A glutamine stands out at this site on a metallopeptidase family protein from the Terrabacteria group. It projects from a helix, beside an exposed strand edge, and hydrogen-bonds to the backbone of a 64-residue minibinder.

Target sequence: MFSPSQITLDDFQELVEEALLTLPDEISSVMDNVAVTVAEHPSAAQRRAVRLKPGQALYGLYQGVPLTRRATNYGMVPPDRITIFMYPMVYNHHTPEAIRRQVRRTVLHEIGHHFGMDEDHLRRLGY

Starting binder: QRYIIRLPFEDDDGNRIRVIARFRVRRGRIIATFALESDDDDADLSDEDFEELARLAQAALAAQ

A model of the two together, with the target as the first chain:
Amino acid sequence: MFSPSQITLDDFQELVEEALLTLPDEISSVMDNVAVTVAEHPSAAQRRAVRLKPGQALYGLYQGVPLTRRATNYGMVPPDRITIFMYPMVYNHHTPEAIRRQVRRTVLHEIGHHFGMDEDHLRRLGY
Amino acid sequence: QRYIIRLPFEDDDGNRIRVIARFRVRRGRIIATFALESDDDDADLSDEDFEELARLAQAALAAQ
């Protein structure tokens, strides 16, 4: 168990890496075209995009254009990205195992909703 | 096999953004993540910088 001030960004990035290795194959294949980023806090623009309320923790955010809207110019746009936010996560989860578990849940949730997977589908993948 | 590459960027306001690209090769898969470290909580990479990041990381990995 550790406090948020005891974990480095390097430590957190490694935990994210380990969590990504546990993703189901269906999700991993979708992520081939999605960049995974890690940041300490959501930016002001990211907080506005989700209308984040004071006291709400934002663990992750998917940013990109839906695949169904890319038919004509897909190769000319930046890759989609999912961002995992360190301080919200380590403030609320205090062991490496808990953080890896929450990262996995966050990635599945963000990817699932972005690509139209319902809650039953996510449950079958282990959400 | 893990590879760590550190890449500097600046946003339009002159804030420094340090990107730590980590690559982990395991069972024939490459897992890549990009940590953004900045002195300003609101700093983030532009789309153009993010594309450049992907290019530089790929080139650095190929040089291994």

The structures and binding effects described here are inferred by computation, and none has been observed experimentally.

The binder's third strand pairs with the target's Val36 and Val38, while its sheet covers the target helix carrying that glutamine, Gln13. Each round mutates the baseline, the best binder so far, and is compared with it.

## Round 1: A21G/R26E

In the binder's second strand, Ala21 grazes the target's Gln13 and Arg26 rests against its Leu21. What happens when one loses its side chain and the other reverses charge?

Computed binding is about level, so the baseline stays. Gly21 and Glu26 keep the same contacts, suggesting that the contact with Leu21 depends on side-chain carbons more than charge.

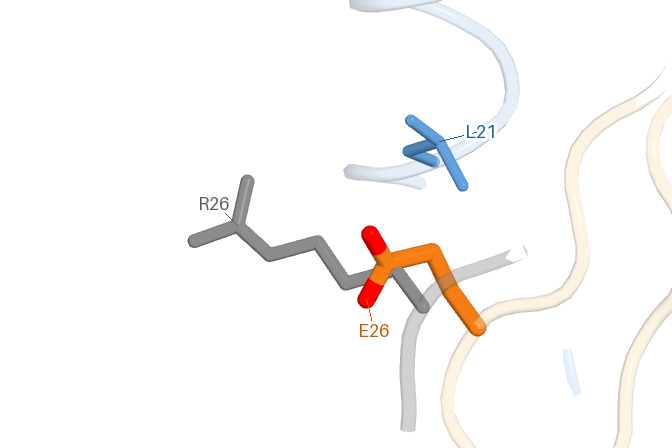
R26E beside the target's Leu21, with the old side chain in gray, the new one in orange and target residues in blue. Dashes in these pictures mark polar contacts in a single prediction; only those that persist from model to model count as bonds in the text.

## Round 2: R24V/A54M

The binder's Arg24, in the second strand, lies against the target's Glu17 and Leu21 and forms salt bridges with Glu17 and Glu18. Ala54, in the binder's helix, has no lasting target contact. How do two hydrophobic replacements fare?

The pair comes out ahead in the prediction and becomes the baseline. Val24 retains contact with Glu17, while Met54 reaches the target's Ala35 and Pro79. Covering that nonpolar patch may outweigh the lost salt bridges, though neither mutation is tested alone.

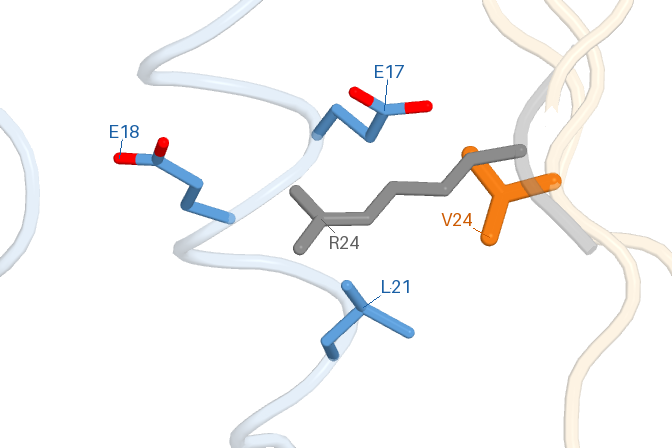
R24V with the target's Glu17, Glu18 and Leu21.

## Round 3: F23A

Phe23, in the binder's second strand, only brushes the target's Glu17. Does its ring matter?

Computed binding goes down, and the mutation is dropped. Ala23 brushes Glu17 too, and the binder's Val24 gains contact with the target's Leu21, so the contacts do not explain the loss. The ring may support the binder's own fold.

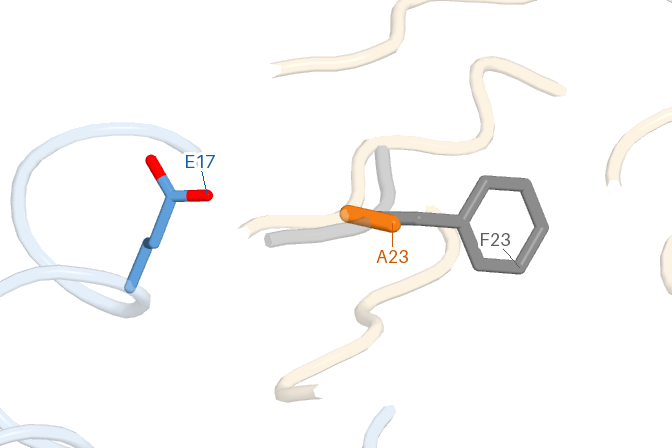
F23A near the target's Glu17.

## Round 4: R22Y/D42P

The binder's Arg22, in the second strand, leans on the target's Gln13 and pairs with Glu17. Its loop residue Asp42 hydrogen-bonds to the backbone of the target's Ala44 and pairs with Arg47. Can rings replace these charges?

The predicted effect is strongly negative, and the baseline stands. Tyr22 keeps only the Gln13 contact, and Pro42 sits against the target's His41 and Ser43. The lost polar bonds or proline's rigid backbone could be responsible.

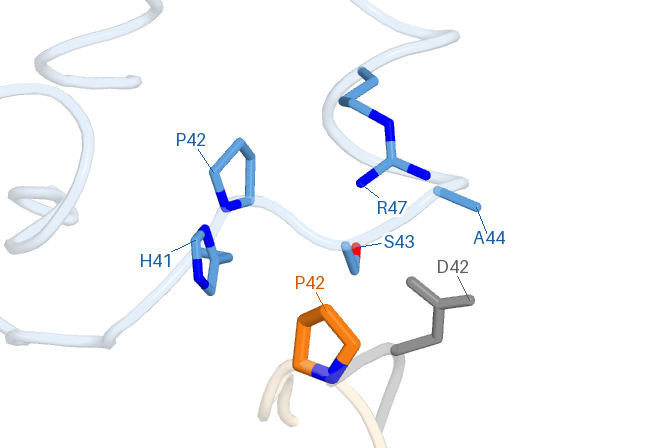
D42P with the target's His41, Ser43, Ala44 and Arg47.

## Round 5: V24K/F50L

The binder's Val24 touches the target's Glu17, and its helix residue Phe50 lies against the target's Ala35, Pro79 and Arg81. What comes of lengthening the first and shrinking the second?

This variant underperforms badly in silico and is discarded. Lys24 touches Glu17 and Leu21 without a salt bridge, and Leu50 keeps the ring's partners. The contacts offer no clear cause, although lysine favors a strand less than valine does.

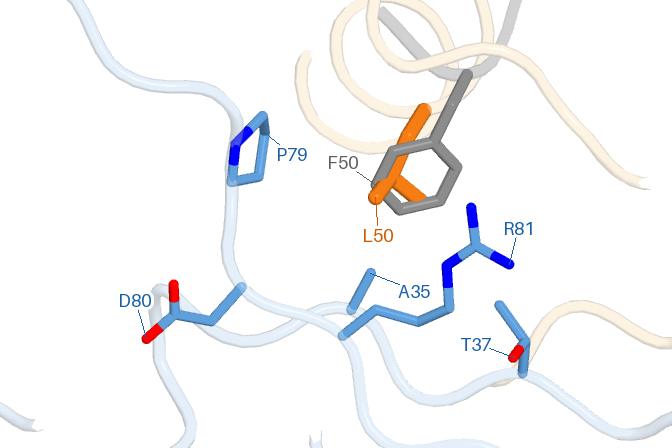
F50L with the target's Ala35, Pro79 and Arg81.

## Round 6: R22H

The binder's Arg22 touches the target's Gln13 and forms a salt bridge with Glu17. Can a shorter, mostly neutral histidine stand in?

The swap is predicted to be harmless but no improvement, so arginine stays. His22 touches both residues and hydrogen-bonds to Glu17, which suggests that a full positive charge is optional here.

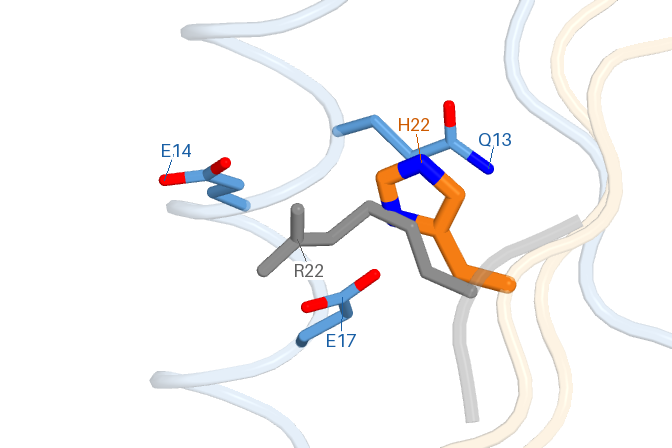
R22H with the target's Gln13, Glu14 and Glu17.

## Round 7: R29K/D44E

Arg29, in the binder's third strand, skims the target's Asp25 and Ser28, while its loop residue Asp44 pairs with the target's Arg81. Does reshaping them matter if their charges are preserved?

The prediction hardly moves, and neither mutation is kept. Lys29 gains a salt bridge to Asp25, while Glu44 trades Arg81 for a hydrogen bond to the target's Ser43. These changes may cancel, or both may count for little.

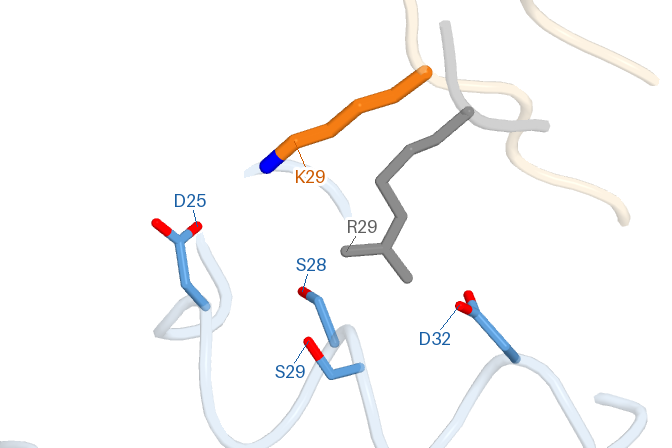
R29K with the target's Asp25, Ser28, Ser29 and Asp32.

## Round 8: I20T/F50L

Ile20, in the binder's second strand, hydrogen-bonds through its backbone to the target's Gln13. Phe50 still meets the target's Ala35, Pro79 and Arg81. How does leucine fare alongside a threonine?

Computed binding goes up, and both mutations join the baseline. Thr20 keeps the backbone bond, while Leu50 retains only Arg81. Elsewhere, the binder's Arg6 pairs with the target's Asp10 and its Met54 reaches Asn33, but its Asp42 loses its polar bonds.

The binder may have settled differently, and neither mutation can claim the gain alone. In hindsight, V24K becomes the likelier culprit in round 5.

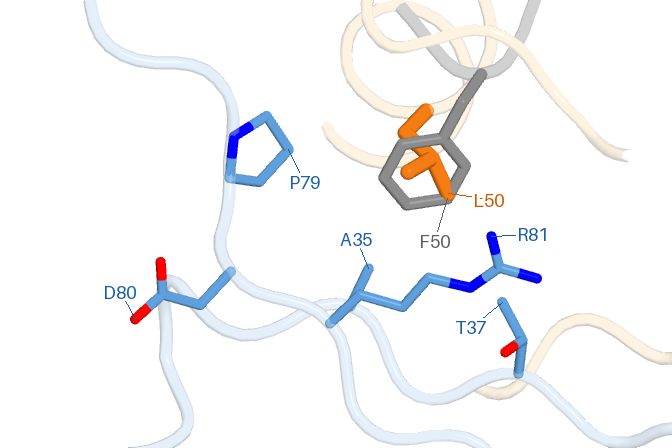
F50L with the target's Ala35, Thr37, Pro79 and Arg81.

## Round 9: V24R/M54K

The binder's Val24 touches the target's Glu17, and its Met54 covers the target's Asn33, Ala35 and Pro79. What does a positive charge at each position do?

The pair comes out behind in the prediction and is set aside. Arg24 regains Leu21 and the Glu17 salt bridge, but Lys54 holds only Ala35. As in round 2, covering the nonpolar patch may be worth more than the salt bridge.

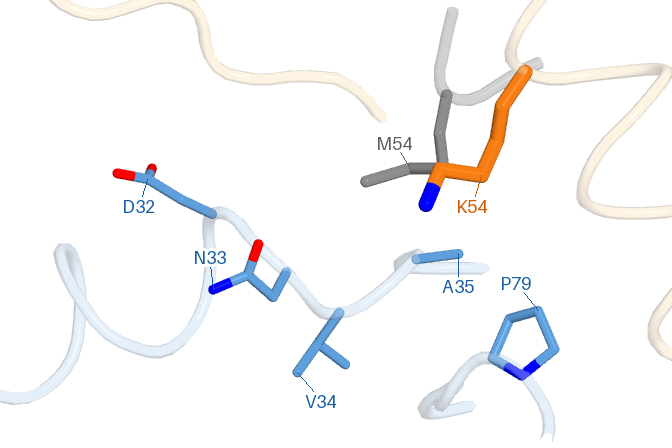
M54K with the target's Asn33, Ala35 and Pro79.

## Round 10: D42V

The binder's Asp42 now makes only glancing contact with the target's Ala44 and Ala45. How does valine suit this loop position?

D42V outperforms the baseline in silico and is carried forward. Val42 settles against the target's Ser43, and the binder's Asp41 forms a backbone hydrogen bond with the target's His41, although the binder's Asp44 loses its salt bridge to Arg81. Removing an unpaired charge near the target's Glu40 may let the loop lie closer.

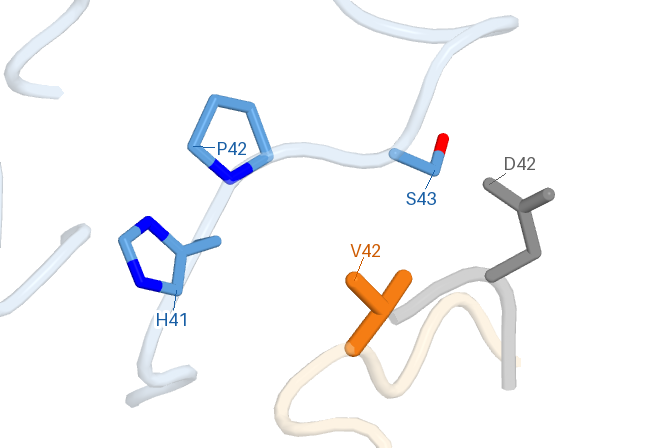
D42V with the target's His41, Pro42 and Ser43, the old binder laid onto the new pose.

## Round 11: V24H/A57V

The binder's Val24 now rests on the target's Glu17 and Leu21, while its helix residue Ala57 makes no regular target contact. Is there room for more bulk at both?

Computed binding goes down sharply, so both mutations are dropped. Neither new side chain holds a target contact, and the binder's Asp44 lets go of Ser43 and Gln46 while regaining Arg81. Losing valine's contacts could explain the fall, as could crowding within the binder by Val57.

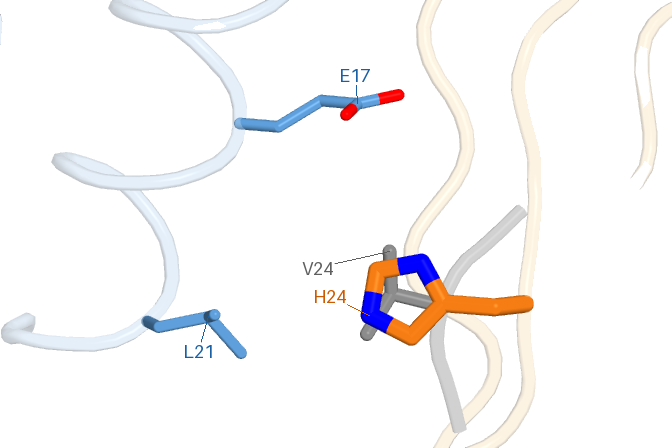
V24H with the target's Glu17 and Leu21.

## Round 12: R29A/E51R

The binder's Arg29 now touches the target's Ser29 and pairs with Asp32. Its helix residue Glu51 skims the target's Val77, Pro78 and Pro79. What follows from removing one arginine and adding another?

The predicted effect is neutral, leaving the baseline in place. Ala29 loses its contacts, and Arg51 lies against Pro78. As in round 7, the salt bridge at position 29 seems to matter little, unless the two changes offset each other.

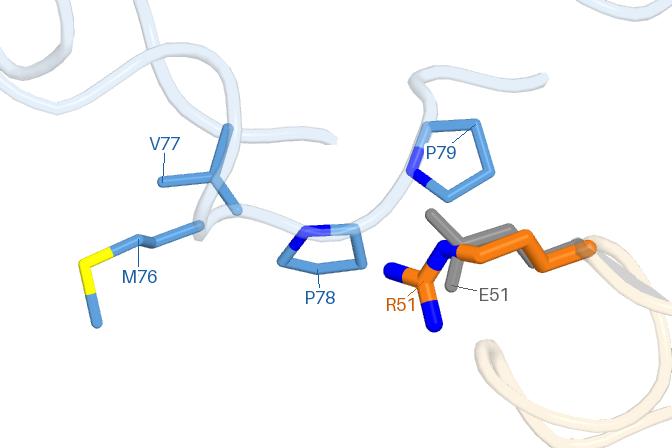
E51R with the target's Val77, Pro78 and Pro79.

## Round 13: R22S/D44S

The binder's Arg22 lies across the target's Gln13 and Glu14 and pairs with Glu17. Its Asp44 hydrogen-bonds to the target's Ser43 and Gln46. Can serines do these jobs?

The pair is predicted to be harmful and is not kept. Ser22 hydrogen-bonds to Glu17 but leaves Gln13 and Glu14, and Ser44 merely touches Gln46. The binder's Asp41 also loses its backbone bond to His41. Serine may be too short at either position.

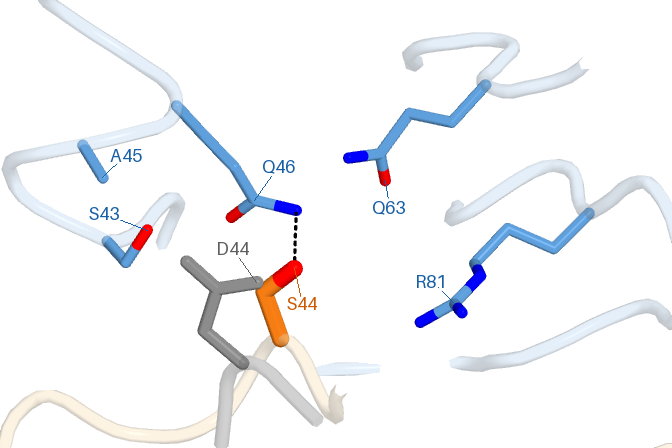
D44S with the target's Ser43, Gln46 and Arg81.

## Round 14: L36F

Leu36, in the binder's third strand, sits against the target's Thr37 and pairs backbones with Val38. What does an aromatic ring do here?

The variant comes out far behind in the prediction, so leucine stays. Phe36 keeps both contacts, but the binder's Asp41 parts from the target's Glu40 and His41. The bulkier ring may displace the loop that follows the strand.

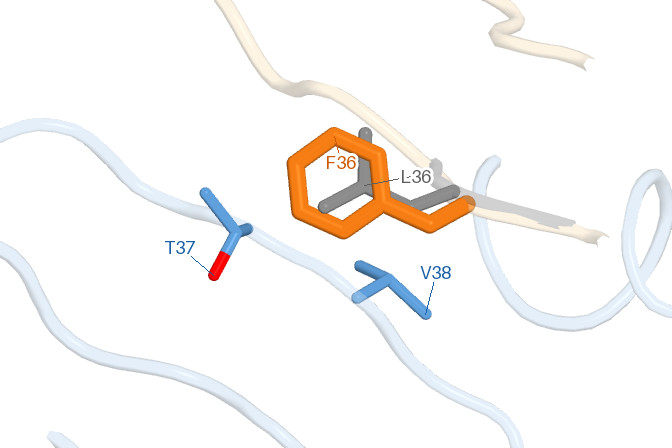
L36F with the target's Thr37 and Val38.

## Round 15: F34W/D44S

The binder's Phe34 pairs its backbone with the target's Val36 and Val38, and its Asp44 bonds to the target's Ser43 and Gln46. How does a larger ring combine with a smaller loop residue?

The predicted effect is negative, and the baseline holds. Trp34 keeps the pairing and touches Thr37, but the binder's Leu36 loses Thr37 and its Met54 loses Ala35. Ser44 only grazes its partners. Crowding by tryptophan or the missing loop bonds could each be the cause.

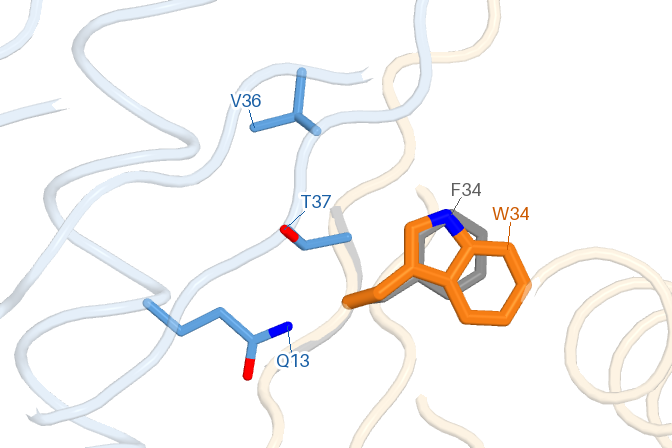
F34W with the target's Gln13, Val36 and Thr37.

## Round 16: L36V

The binder's Leu36 still meets the target's Thr37 and Val38. What about valine, which is smaller and favors strands?

L36V underperforms by a wide margin in silico and is discarded. Val36 keeps the backbone pairing but loses Thr37, and the binder's Asp41 again leaves Glu40 and His41. Since larger and smaller replacements both disturb the loop, leucine's particular shape probably matters.

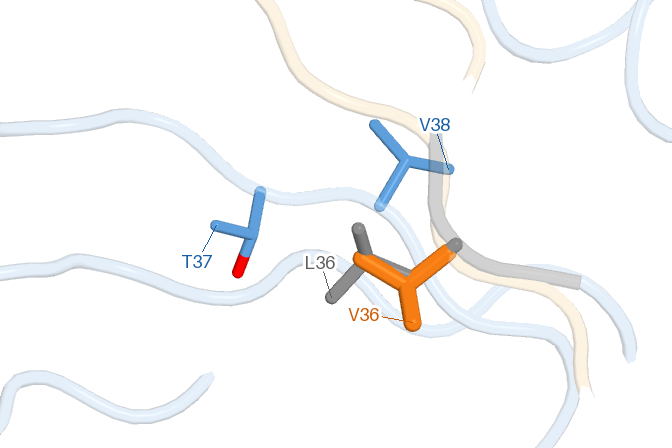
L36V with the target's Thr37 and Val38.

## Round 17: A32I/E51I

Ala32, in the binder's third strand, brushes the target's Val36, and its Glu51 skims the target's Val77 to Pro79. What do isoleucines bring to these light contacts?

Computed binding goes down, and neither is kept. Ile51 reaches the target's Met76 and Pro78, but Ile32 adds no contact and the binder's Met54 loses Ala35. The extra bulk may shift the binder's helix.

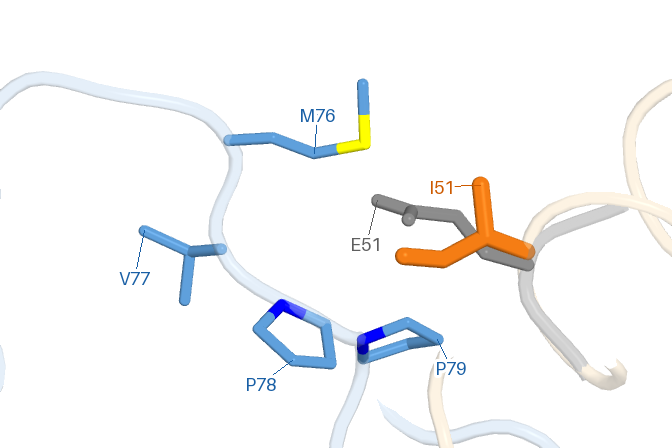
E51I with the target's Met76, Pro78 and Pro79.

## What the predictions favor

The best design is the round 10 baseline, carrying I20T/R24V/D42V/F50L/A54M. Its predicted binding is far better than that of the starting binder, and its interface is modelled with confidence.

Final binder: QRYIIRLPFEDDDGNRIRVTARFVVRRGRIIATFALESDDDVADLSDEDLEELMRLAQAALAAQ

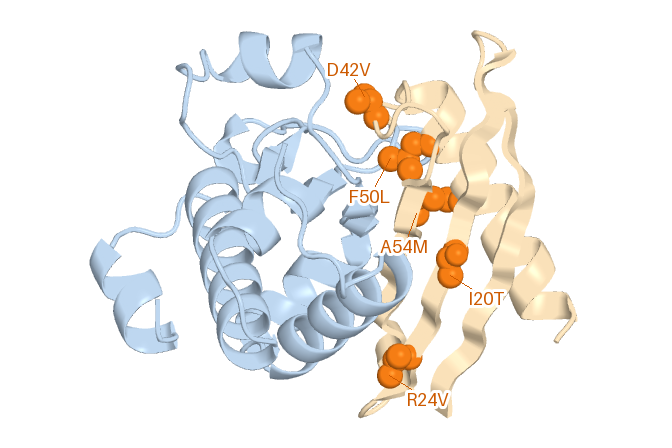
The final complex, with the target in pale blue, the binder in pale orange and side chains that differ from the start as orange spheres.

The predictions favor a binder whose Phe34 and Leu36 pair with the target's strand at Val36 and Val38, while its Thr20 and Thr33 hydrogen-bond to the target's Gln13. Leucine at binder position 36 has the clearest support, and Phe23 is worth keeping despite its slight contact.

Against the target's helix, they favor arginine or histidine at binder position 22, reaching both Gln13 and Glu17, and a compact valine at 24. Across the strand, the target's Ala35 and Pro79 suit a flexible hydrophobic residue such as methionine at 54, with leucine sufficient at 50. The binder's loop does best with valine at 42 and an acidic residue at 44. Much of this evidence comes from paired mutations and remains tentative.

The predictions argue against resizing position 36, hollowing out 23, charging 54 or shortening 44 to serine. They also give little reason to chase peripheral salt bridges, which come and go without reliably raising computed binding.